Target: methylmalonyl-CoA mutase from Streptomycetaceae (possibly a single domain of it): MSLTVVTCNAQYRGLLACGATSLSVVFDLPTRMGRDSDAPMASGHVGRTGVAVDSVDDMRVLFSGIPLDRISTSMAAGASAAVLVLLYQLVAEEQGVAADRLRGQAARRSRIFPPGPSARLDAELRAYCRSEIPEWFTGPQPAAAPARHGHGSTDPAVEARQAERIAKLRAWRCQERVAEALLRMRRAAAGSDNVVYPMKDALSAGATVGEVCDVLRDTWGTHPPAAADHAGGADPAGATAWRPPDPRSRRGQPFR
Starting binder, a nanobody numbered sequentially along its chain: QVQLQESGGGLVQAGGSLRLSCAASGRTSDIISMGWYRQAPGKERELVATIFIFYYANYADSVRGRFTIARDNAKNTVYLQMNSLNPEDTAVYYCNAKSLGSSGSGTEDYWGQGTQVTVSS

Predicted starting complex, target first:
């Protein structure tokens, strides 16, 4: 069965009712790669190998009724770890949980950005956590949960529902607040300021996981394909030919 | 420091179409949004349409379905396609750009000088 934030929430509340003090969250492939569930490359993958989380709205449902000051949460988060930690922090703030009571970890298992920018983001996340959520990374290491595998293709109803949630988010959010926050992220990414602070502002304003990651992909590049590209071959991957135009994400925007 | 250069205004018959353009120059990398406002005689300036750097657009209810805002990032230019014009669309149309402030705090608005659109019955 495909996972959703609703079904995962019910499972987590059941585990806590049985005495668990830590949770392990497995995100689906689009989420781990920093792509929105309605992106063309997400088709067929939404909810298949884990839960889809596209925004703070999804993280809120995932932890609904779960006091975040009483558990430790492990996230198998790929290169989107900073985004997911920030979404978790935002939900904790909505619950009134003190920042120094948040404990967890986020394992990085895949790459979205080239090695230099990836290491920068890891370092900036650690600096952010030391300052803003100081007990993050001190939580107990839960046993690794088995990855949930799909039963072939994803459930079309799950994928459609997730796309509808994104469309509603975009319709109801303040577009100016989101655009301003994403642009401040781009300014920080192009310079030396810590990108995690404006990233939190963007997520709080209703930016999606994909929109935040796209700002970084546009600024830092995308992790290149394996070195099987042959010596000296031109690399067309700098163009956006492999995905449709996305008004939130454009490589080669003329004023960059 | 953003400079806006408008073009495309004029006189048109009711039911007709007109296309406004606004080219931005200077420090364009910090522009959050570009858009169009209008001011008819005796009325307050009102938003017509705005398009954000990430291509989301908003429209005033009075123009939805008739006007389309579009952006050409290669030229730093925004266009307003105005179809099915009626005399109530007669106004001075102003291009606006909203930009991040130079110090990273606040935002700054930049305005064109305005272009007259007159719709005759």
């Amino acid at each position: 069965m495909s996972l959703t934030v609703v079904t995962c929430n019910a499972q987590y509340r059941g585990l806590l009712a049985c005495g668990a003090t830590s949770l392990s969250v497995v995100f689906d492939l689009p989420t781990r790669m920093g792509r929105d569930s309605d992106a063309p490359m997400a088709s067929g993958h939404v909810g298949r190998t884990g839960v889809a989380v596209d925004s703070v709205d999804d993280m809120r449902v995932l932890f609904s009724g779960i006091p975040l000051d009483r558990i430790s949460t492990s996230m198998a988060a790929g290169a989107s770890a900073a985004v997911l930690v920030l979404l978790y922090q935002l939900v904790a703030e909505e619950q009134g949980v003190a920042a120094d009571r948040l404990r967890g970890q986020a394992a990085r298992r895949s790459r979205i950005f080239p090695p230099g920018p990836s290491a920068r983001l890891d370092a900036e996340l650690r600096a952010y956590c030391r300052s803003e959520i100081p007990e993050w990374f001190t939580g107990p290491q839960p046993a690794a949960a088995p990855a949930r595998h799909g039963h072939g293709s994803t459930d079309p109803a799950v994928e459609a529902r997730q796309a509808e949630r994104i469309a509603k988010l975009r319709a109801w959010r303040c577009q100016e607040r989101v655009a301003e926050a994403l642009l401040r992220m781009r300014r920080a990414a192009a310079g030396s300021d810590n990108v995690v602070y404006p990233m939190k502002d963007a997520l709080s304003a209703g930016a999606t996981v994909g929109e935040v990651c796209d700002v970084l992909r546009d600024t830092w590049g995308t992790h290149p394909p394996a070195a099987a590209d042959h010596a000296g071959g031109a690399d067309p991957a700098g163009a956006t030919a492999w995905r449709p135009p996305d008004p939130r994400s454009r490589r080669g925007q003329p004023f960059r | 420091q953003v400079q806006l250069q408008e073009s495309g205004g004029g006189l048109v018959q009711a039911g007709g179409s007109l296309r406004l353009s606004c080219a931005a120059s200077g420090r364009t990398s910090d522009i959050i949004s570009m858009g169009w406002y209008r001011q008819a005689p005796g009325k307050e300036r009102e938003l017509v349409a705005t398009i954000f750097i990430f291509y989301y657009a908003n429209y005033a209810d009075s123009v939805r379905g008739r006007f389309t805002i579009a952006r050409d990032n290669a030229k730093n230019t925004v266009y307003l396609q105005m179809n099915s014009l009626n005399p109530e669309d007669t106004a001075v149309y102003y291009c606006n750009a909203k930009s991040l402030g130079s110090s990273g705090s606040g935002t700054e608005d930049y305005w064109g000088q305005g272009t007259q659109v007159t719709v005759s019955s």

Every structure, contact and effect on binding described here comes from a structure prediction model, not from a laboratory measurement.

## Mutant 1: L100G

If L100G went ahead, the running best, here the starting design, was predicted to remain the better binder of the target by a wide margin. Leu100 sits in CDR3, where it packed on the target's Leu183, Arg184 and Arg187. The model could not place Gly100 with confidence, so its contacts are unknown. The likely reason for the drop is that glycine has no side chain to fill the space leucine occupied.

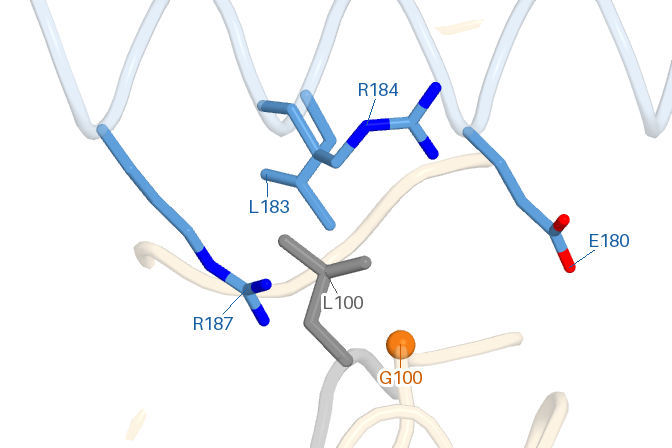
Close-up of L100G, with the old side chain in gray, the new one in orange and the target's Glu180, Leu183, Arg184 and Arg187 in blue. Throughout, dashed lines are the polar contacts of just the one model drawn; a bond that most other predictions lack is treated as absent in the text.

## Mutant 2: I32K

When I32K was applied, contact with the target was predicted to weaken severely, and the starting design stayed the running best. Ile32, in CDR1, had packed on the target's Ala179 and Glu180. Lys32 had no reliable placement. A lysine could in principle pair with Glu180, but the prediction gave no sign of a benefit. Probably a charged side chain was a poor substitute for a greasy one beside Ala179.

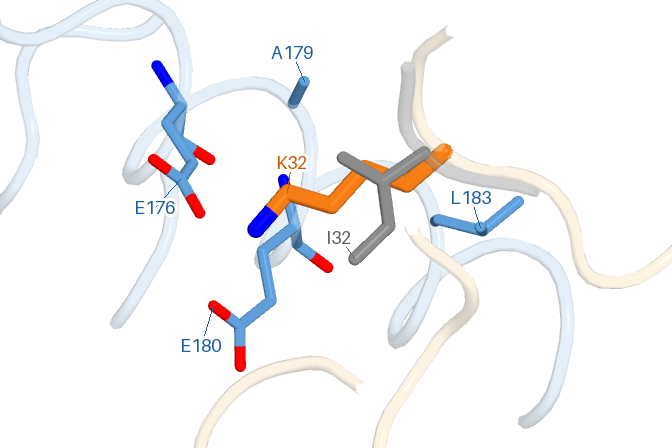
Close-up of I32K, laid onto the earlier design's pose, with the target's Glu176, Ala179, Glu180 and Leu183.

## Mutant 3: F52Y

Basically, F52Y pushed predicted binding nowhere: the mutant came out about level with the running best and was not carried forward. Phe52, in CDR2, packed on the target's Gln175, Glu176 and Ala179, and Tyr52 packed on the same three. The pose shifted somewhat, and the binder's Leu100 picked up contact with Glu180. Tyrosine keeps the aromatic ring and adds only a hydroxyl, which may be why so little changed.

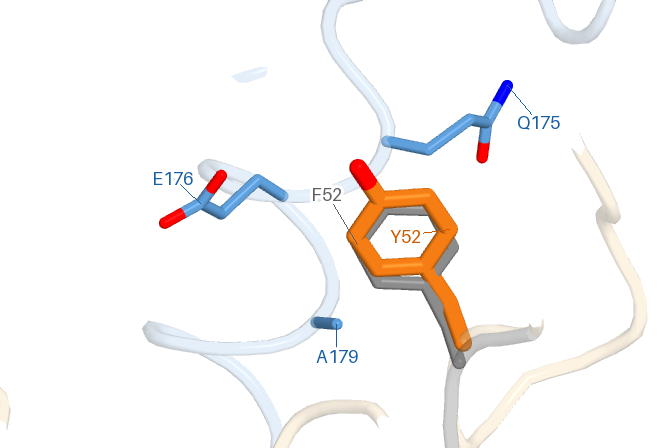
Close-up of F52Y, with the target's Gln175, Glu176 and Ala179.

## Mutant 4: L100D

Following L100D, the binder–target complex showed badly impaired predicted binding, and the starting design was kept. This was the same CDR3 position as in the first mutant, where Leu100 packed on the target's Leu183, Arg184 and Arg187. With two arginines nearby, an acid might look attractive on charge alone. Yet Asp100 could not be positioned with confidence. As with glycine, the likely cost was the loss of a large hydrophobic side chain.

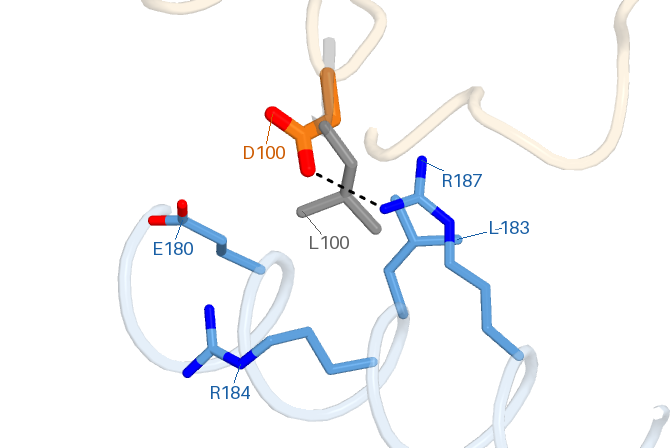
Close-up of L100D, with the target's Glu180, Leu183, Arg184 and Arg187.

## Mutant 5: Y56R

Introducing Y56R into the binder roughly kept its predicted affinity for the target, so the running best did not change. Tyr56, in CDR2, had hydrogen bonds to the target's Arg170 and Glu211 and packed on Arg170 and Gln175. Arg56 formed a salt bridge with Glu211 and still packed on Arg170, but it lay near the like charges of Arg170 and Arg173. The new attraction and the new repulsion may have roughly cancelled out.

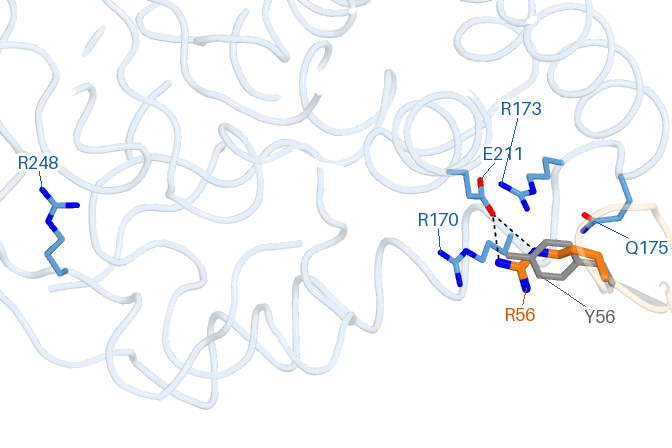
Close-up of Y56R, with the target's Arg170, Arg173, Gln175, Glu211 and Arg248.

## Mutant 6: K98Q

Given K98Q, the model expected binding that was greatly diminished, and the starting design remained the running best. Lys98, in CDR3, both packed on the target's Glu176 and formed a salt bridge with it. Gln98 had no dependable position in the prediction. Glutamine is polar but uncharged, so it cannot replace the ionic part of that pairing, which is a plausible reason for the loss.

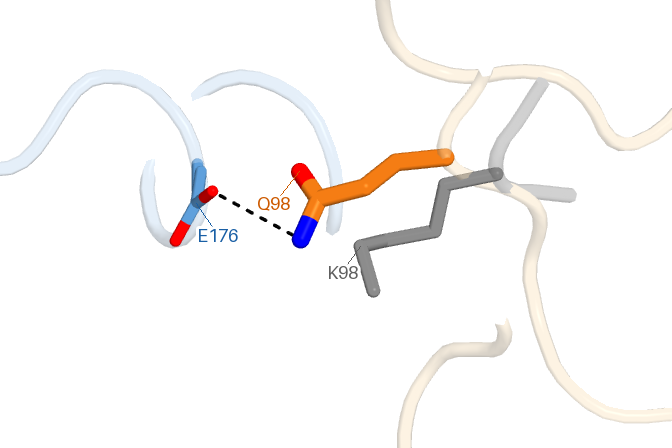
Close-up of K98Q, with the target's Glu176.

## Mutant 7: D30Y

If D30Y went ahead, the running best was again predicted to be the better binder of the target, this time by a plain rather than a large margin. Asp30, in CDR1, made a salt bridge with the target's Arg187. Tyr30 was not confidently placed. A neutral tyrosine cannot maintain a salt bridge, and that probably accounts for at least part of the decline. The starting design was kept.

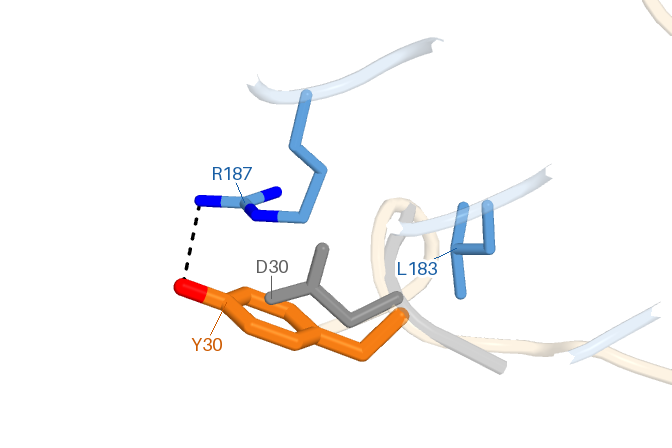
Close-up of D30Y, with the target's Leu183 and Arg187.

## Mutant 8: Y55G

When Y55G was applied, contact with the target was predicted to strengthen, a plain improvement, and this mutant became the running best. Tyr55, in CDR2, had no steady contact with the target, and neither did Gly55. The recorded gain was next door, where the binder's Phe54 now packed on Leu183. Removing a bulky side chain that contributed no steady contact may have let its neighbor settle better, though the contacts do not prove it.

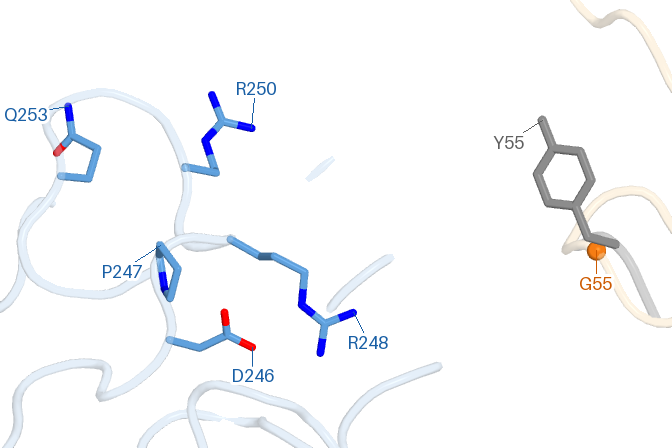
Close-up of Y55G, with the target's Asp246, Pro247, Arg248, Arg250 and Gln253.

## Mutant 9: Y56D

Basically, Y56D pushed predicted binding downward, plainly though not drastically, and the running best, now carrying Y55G, was retained. In that design Tyr56 packed on the target's Gln175. Asp56 kept this contact and added a salt bridge with Arg173, so on paper it had gained something. The listed contacts do not explain why it fared worse. A new salt bridge is evidently no guarantee of a better prediction.

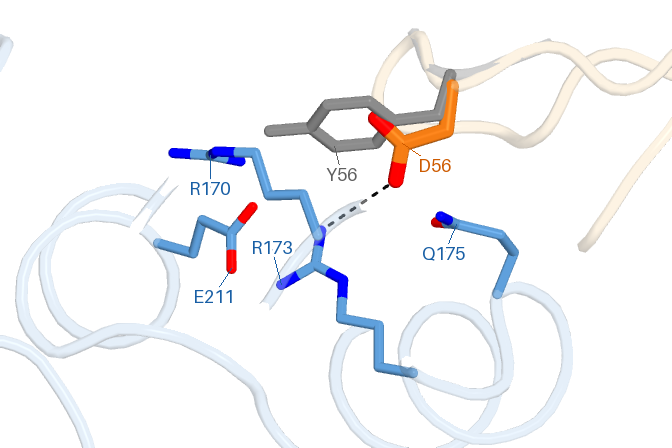
Close-up of Y56D, with the target's Arg170, Arg173, Gln175 and Glu211.

## Mutant 10: F54R, Y56Q and L100I

Following F54R, Y56Q and L100I together, the binder–target complex showed severely impaired predicted binding, and the Y55G design stayed in front. Phe54 had packed on the target's Leu182, Leu183 and Val215, Tyr56 on Gln175, and Leu100 on Leu183, Arg184 and Arg187. None of the three replacements was placed with confidence. Putting a charged arginine among hydrophobic target residues is a likely contributor, but the edits came together and the blame cannot be divided.

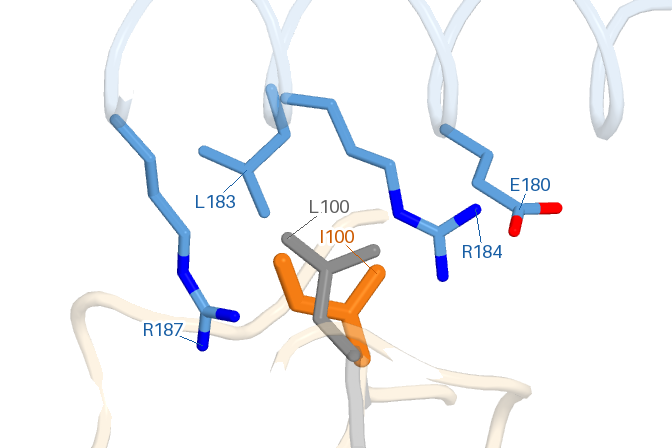
Close-up of L100I, with the target's Glu180, Leu183, Arg184 and Arg187.

## Mutant 11: D30W, F54L and Y56Q

Introducing D30W, F54L and Y56Q into the binder sharply lowered its predicted affinity for the target, so the running best stood. The set replaced Asp30, with its salt bridge to the target's Arg187, along with Phe54 and Tyr56 in CDR2. All three new side chains lacked a trustworthy position. Tryptophan, like tyrosine before it, cannot form that salt bridge, which may have contributed, but this mutant does not separate the three effects.

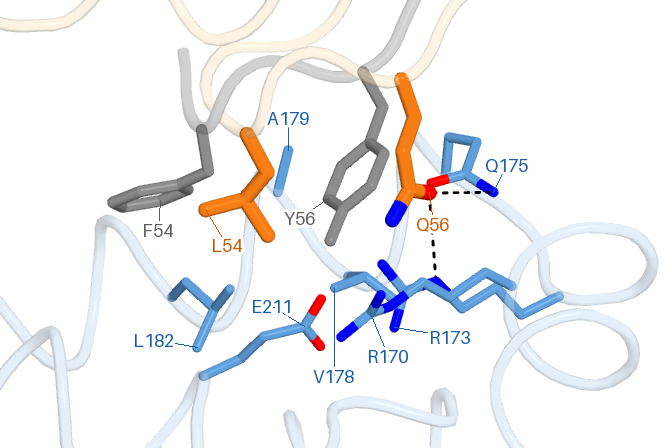
Close-up of F54L and Y56Q, with the target's Arg170, Arg173, Gln175, Val178, Ala179, Leu182 and Glu211.

## Mutant 12: F54L, Y56P and L100F

Given F54L, Y56P and L100F, the model expected binding that was much diminished, and the Y55G design was carried on. Phe54 and Leu100 both packed on hydrophobic parts of the target, including Leu183, while Tyr56 packed on Gln175. The model had no firm position for any of the replacements. Both F54L and L100F keep a hydrophobic side chain, so the rigid proline at position 56 is one suspect, but no single edit can be held responsible.

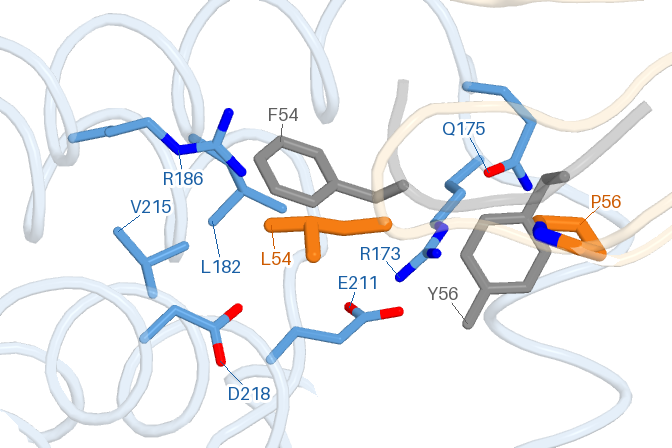
Close-up of F54L and Y56P, with the target's Arg173, Gln175, Leu182, Arg186, Glu211, Val215 and Asp218.

## Mutant 13: F54L

If F54L went ahead, the running best was predicted to be outperformed as a binder of the target, by a plain margin. This mutant, carrying Y55G and F54L, took its place. Phe54 had packed on the target's Leu182, Leu183 and Val215, whereas Leu54 packed on Leu182 and Glu211. Meanwhile the binder's Ile53 gained contacts with Ala179 and Leu183. The smaller leucine may have made room for Ile53 to contribute. Tested alone, F54L was favorable, so the two earlier failures that included it probably owed more to their other edits.

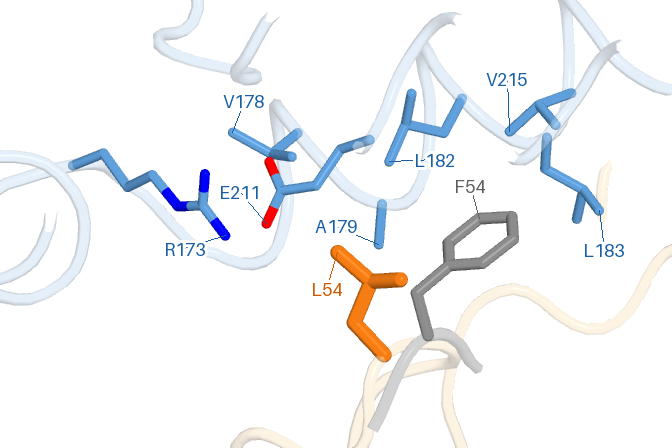
Close-up of F54L, with the target's Arg173, Val178, Ala179, Leu182, Leu183, Glu211 and Val215.

## Mutant 14: S29E, I32F and Y56R

When S29E, I32F and Y56R were applied, contact with the target was predicted to strengthen, again plainly, and all three joined Y55G and F54L in the running best. In CDR1, Ser29 gave up its backbone hydrogen bond to the target's Arg186, and Glu29 made only slight contact with Leu183 and Pro254. Phe32 packed on Ala179, Glu180 and Leu183, just as Ile32 had. In CDR2, Arg56 packed on Arg170 and Gln175, despite lying near the like charges of Arg170 and Arg173.

The pose also shifted: Leu54 exchanged Leu182 for Asp214 and Val215, while Ile53 gained Leu182. The improvement belongs to the set, since no mutant isolated its parts in this background. Y56R alone had been about neutral in the starting design.

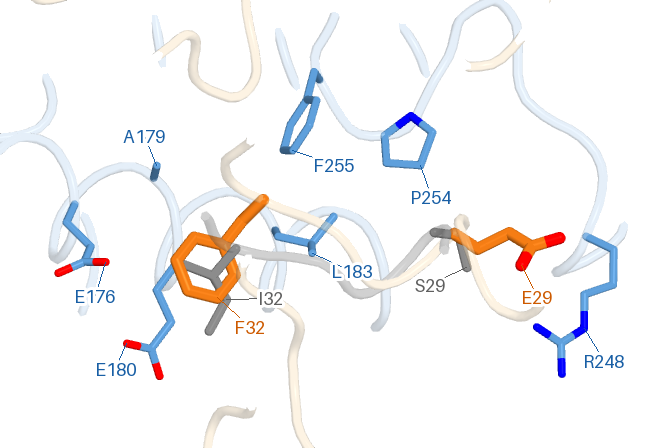
Close-up of I32F and S29E, with the target's Glu176, Ala179, Glu180, Leu183, Arg248, Pro254 and Phe255.

## Mutant 15: S33A, F52L and I53K

Basically, S33A, F52L and I53K together pushed predicted binding far downward, and the running best was unchanged. Ser33, in CDR1, had only a slight contact with the target's Phe255. Phe52 packed on Gln175, Glu176 and Ala179, and Ile53 on Ala179, Leu182, Leu183 and Arg186. None of the new side chains was placed reliably. A lysine in Ile53's hydrophobic surroundings, close to Arg186, is a plausible source of trouble, but the edits were not separated.

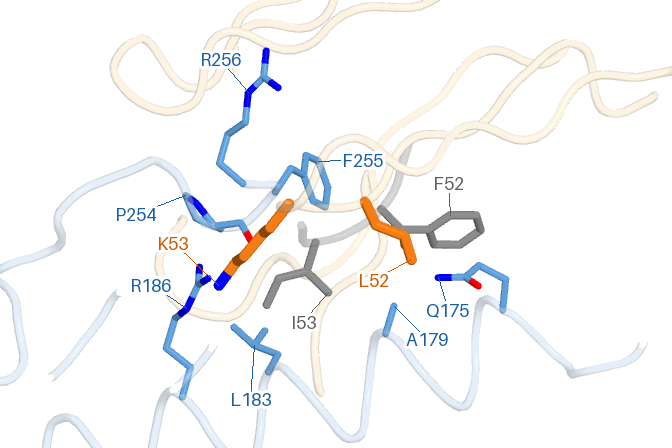
Close-up of I53K and F52L, laid onto the earlier design's pose, with the target's Gln175, Ala179, Leu183, Arg186, Pro254, Phe255 and Arg256.

## The overall best

The best design was the fourteenth mutant, carrying S29E, I32F, F54L, Y55G and Y56R. It was predicted to bind far better than the starting design, with a confidently modelled interface.

Final binder: QVQLQESGGGLVQAGGSLRLSCAASGRTEDIFSMGWYRQAPGKERELVATIFILGRANYADSVRGRFTIARDNAKNTVYLQMNSLNPEDTAVYYCNAKSLGSSGSGTEDYWGQGTQVTVSS

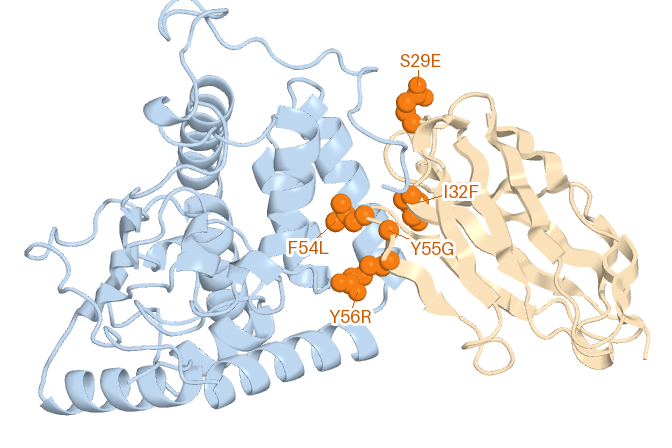
The whole final complex, with the target in pale blue, the binder in pale orange and the side chains that differ from the start as orange spheres.

## What this target wants from a binder

The predictions favor a hydrophobic core flanked by well-matched charges. At the center, the binder's Phe32, Phe52, Ile53, Leu54 and Leu100 meet a helical surface that includes the target's Ala179, Leu182, Leu183 and Val215. Position 100 looks the least forgiving: glycine and aspartate each failed alone, and isoleucine and phenylalanine appeared only in failed combinations. Leucine is the safe choice there.

Position 32 favors a hydrophobic side chain. Lysine did badly, while phenylalanine was part of a successful set. At position 52 an aromatic ring is supported, with tyrosine about equal to phenylalanine. Leucine at 54 improved on phenylalanine. Charge at 53 or 54 is best avoided, though lysine and arginine were tried there only alongside other edits.

Two charged positions deserve protection: Lys98, which pairs with the target's Glu176, and Asp30, which pairs with Arg187. Neutral replacements did worse at both, although D30W was never tested alone.

Position 56 is harder to read. Arginine was neutral alone and later part of a gain, while aspartate did worse despite a new salt bridge, so simple charge matching near Arg170 and Arg173 is a poor guide. At position 55, small glycine was favored over a tyrosine that made no steady contact.

The final model also places Ile31, Met34, Arg71 and Val78 against the target's Phe255. None of these was varied, so their importance remains open.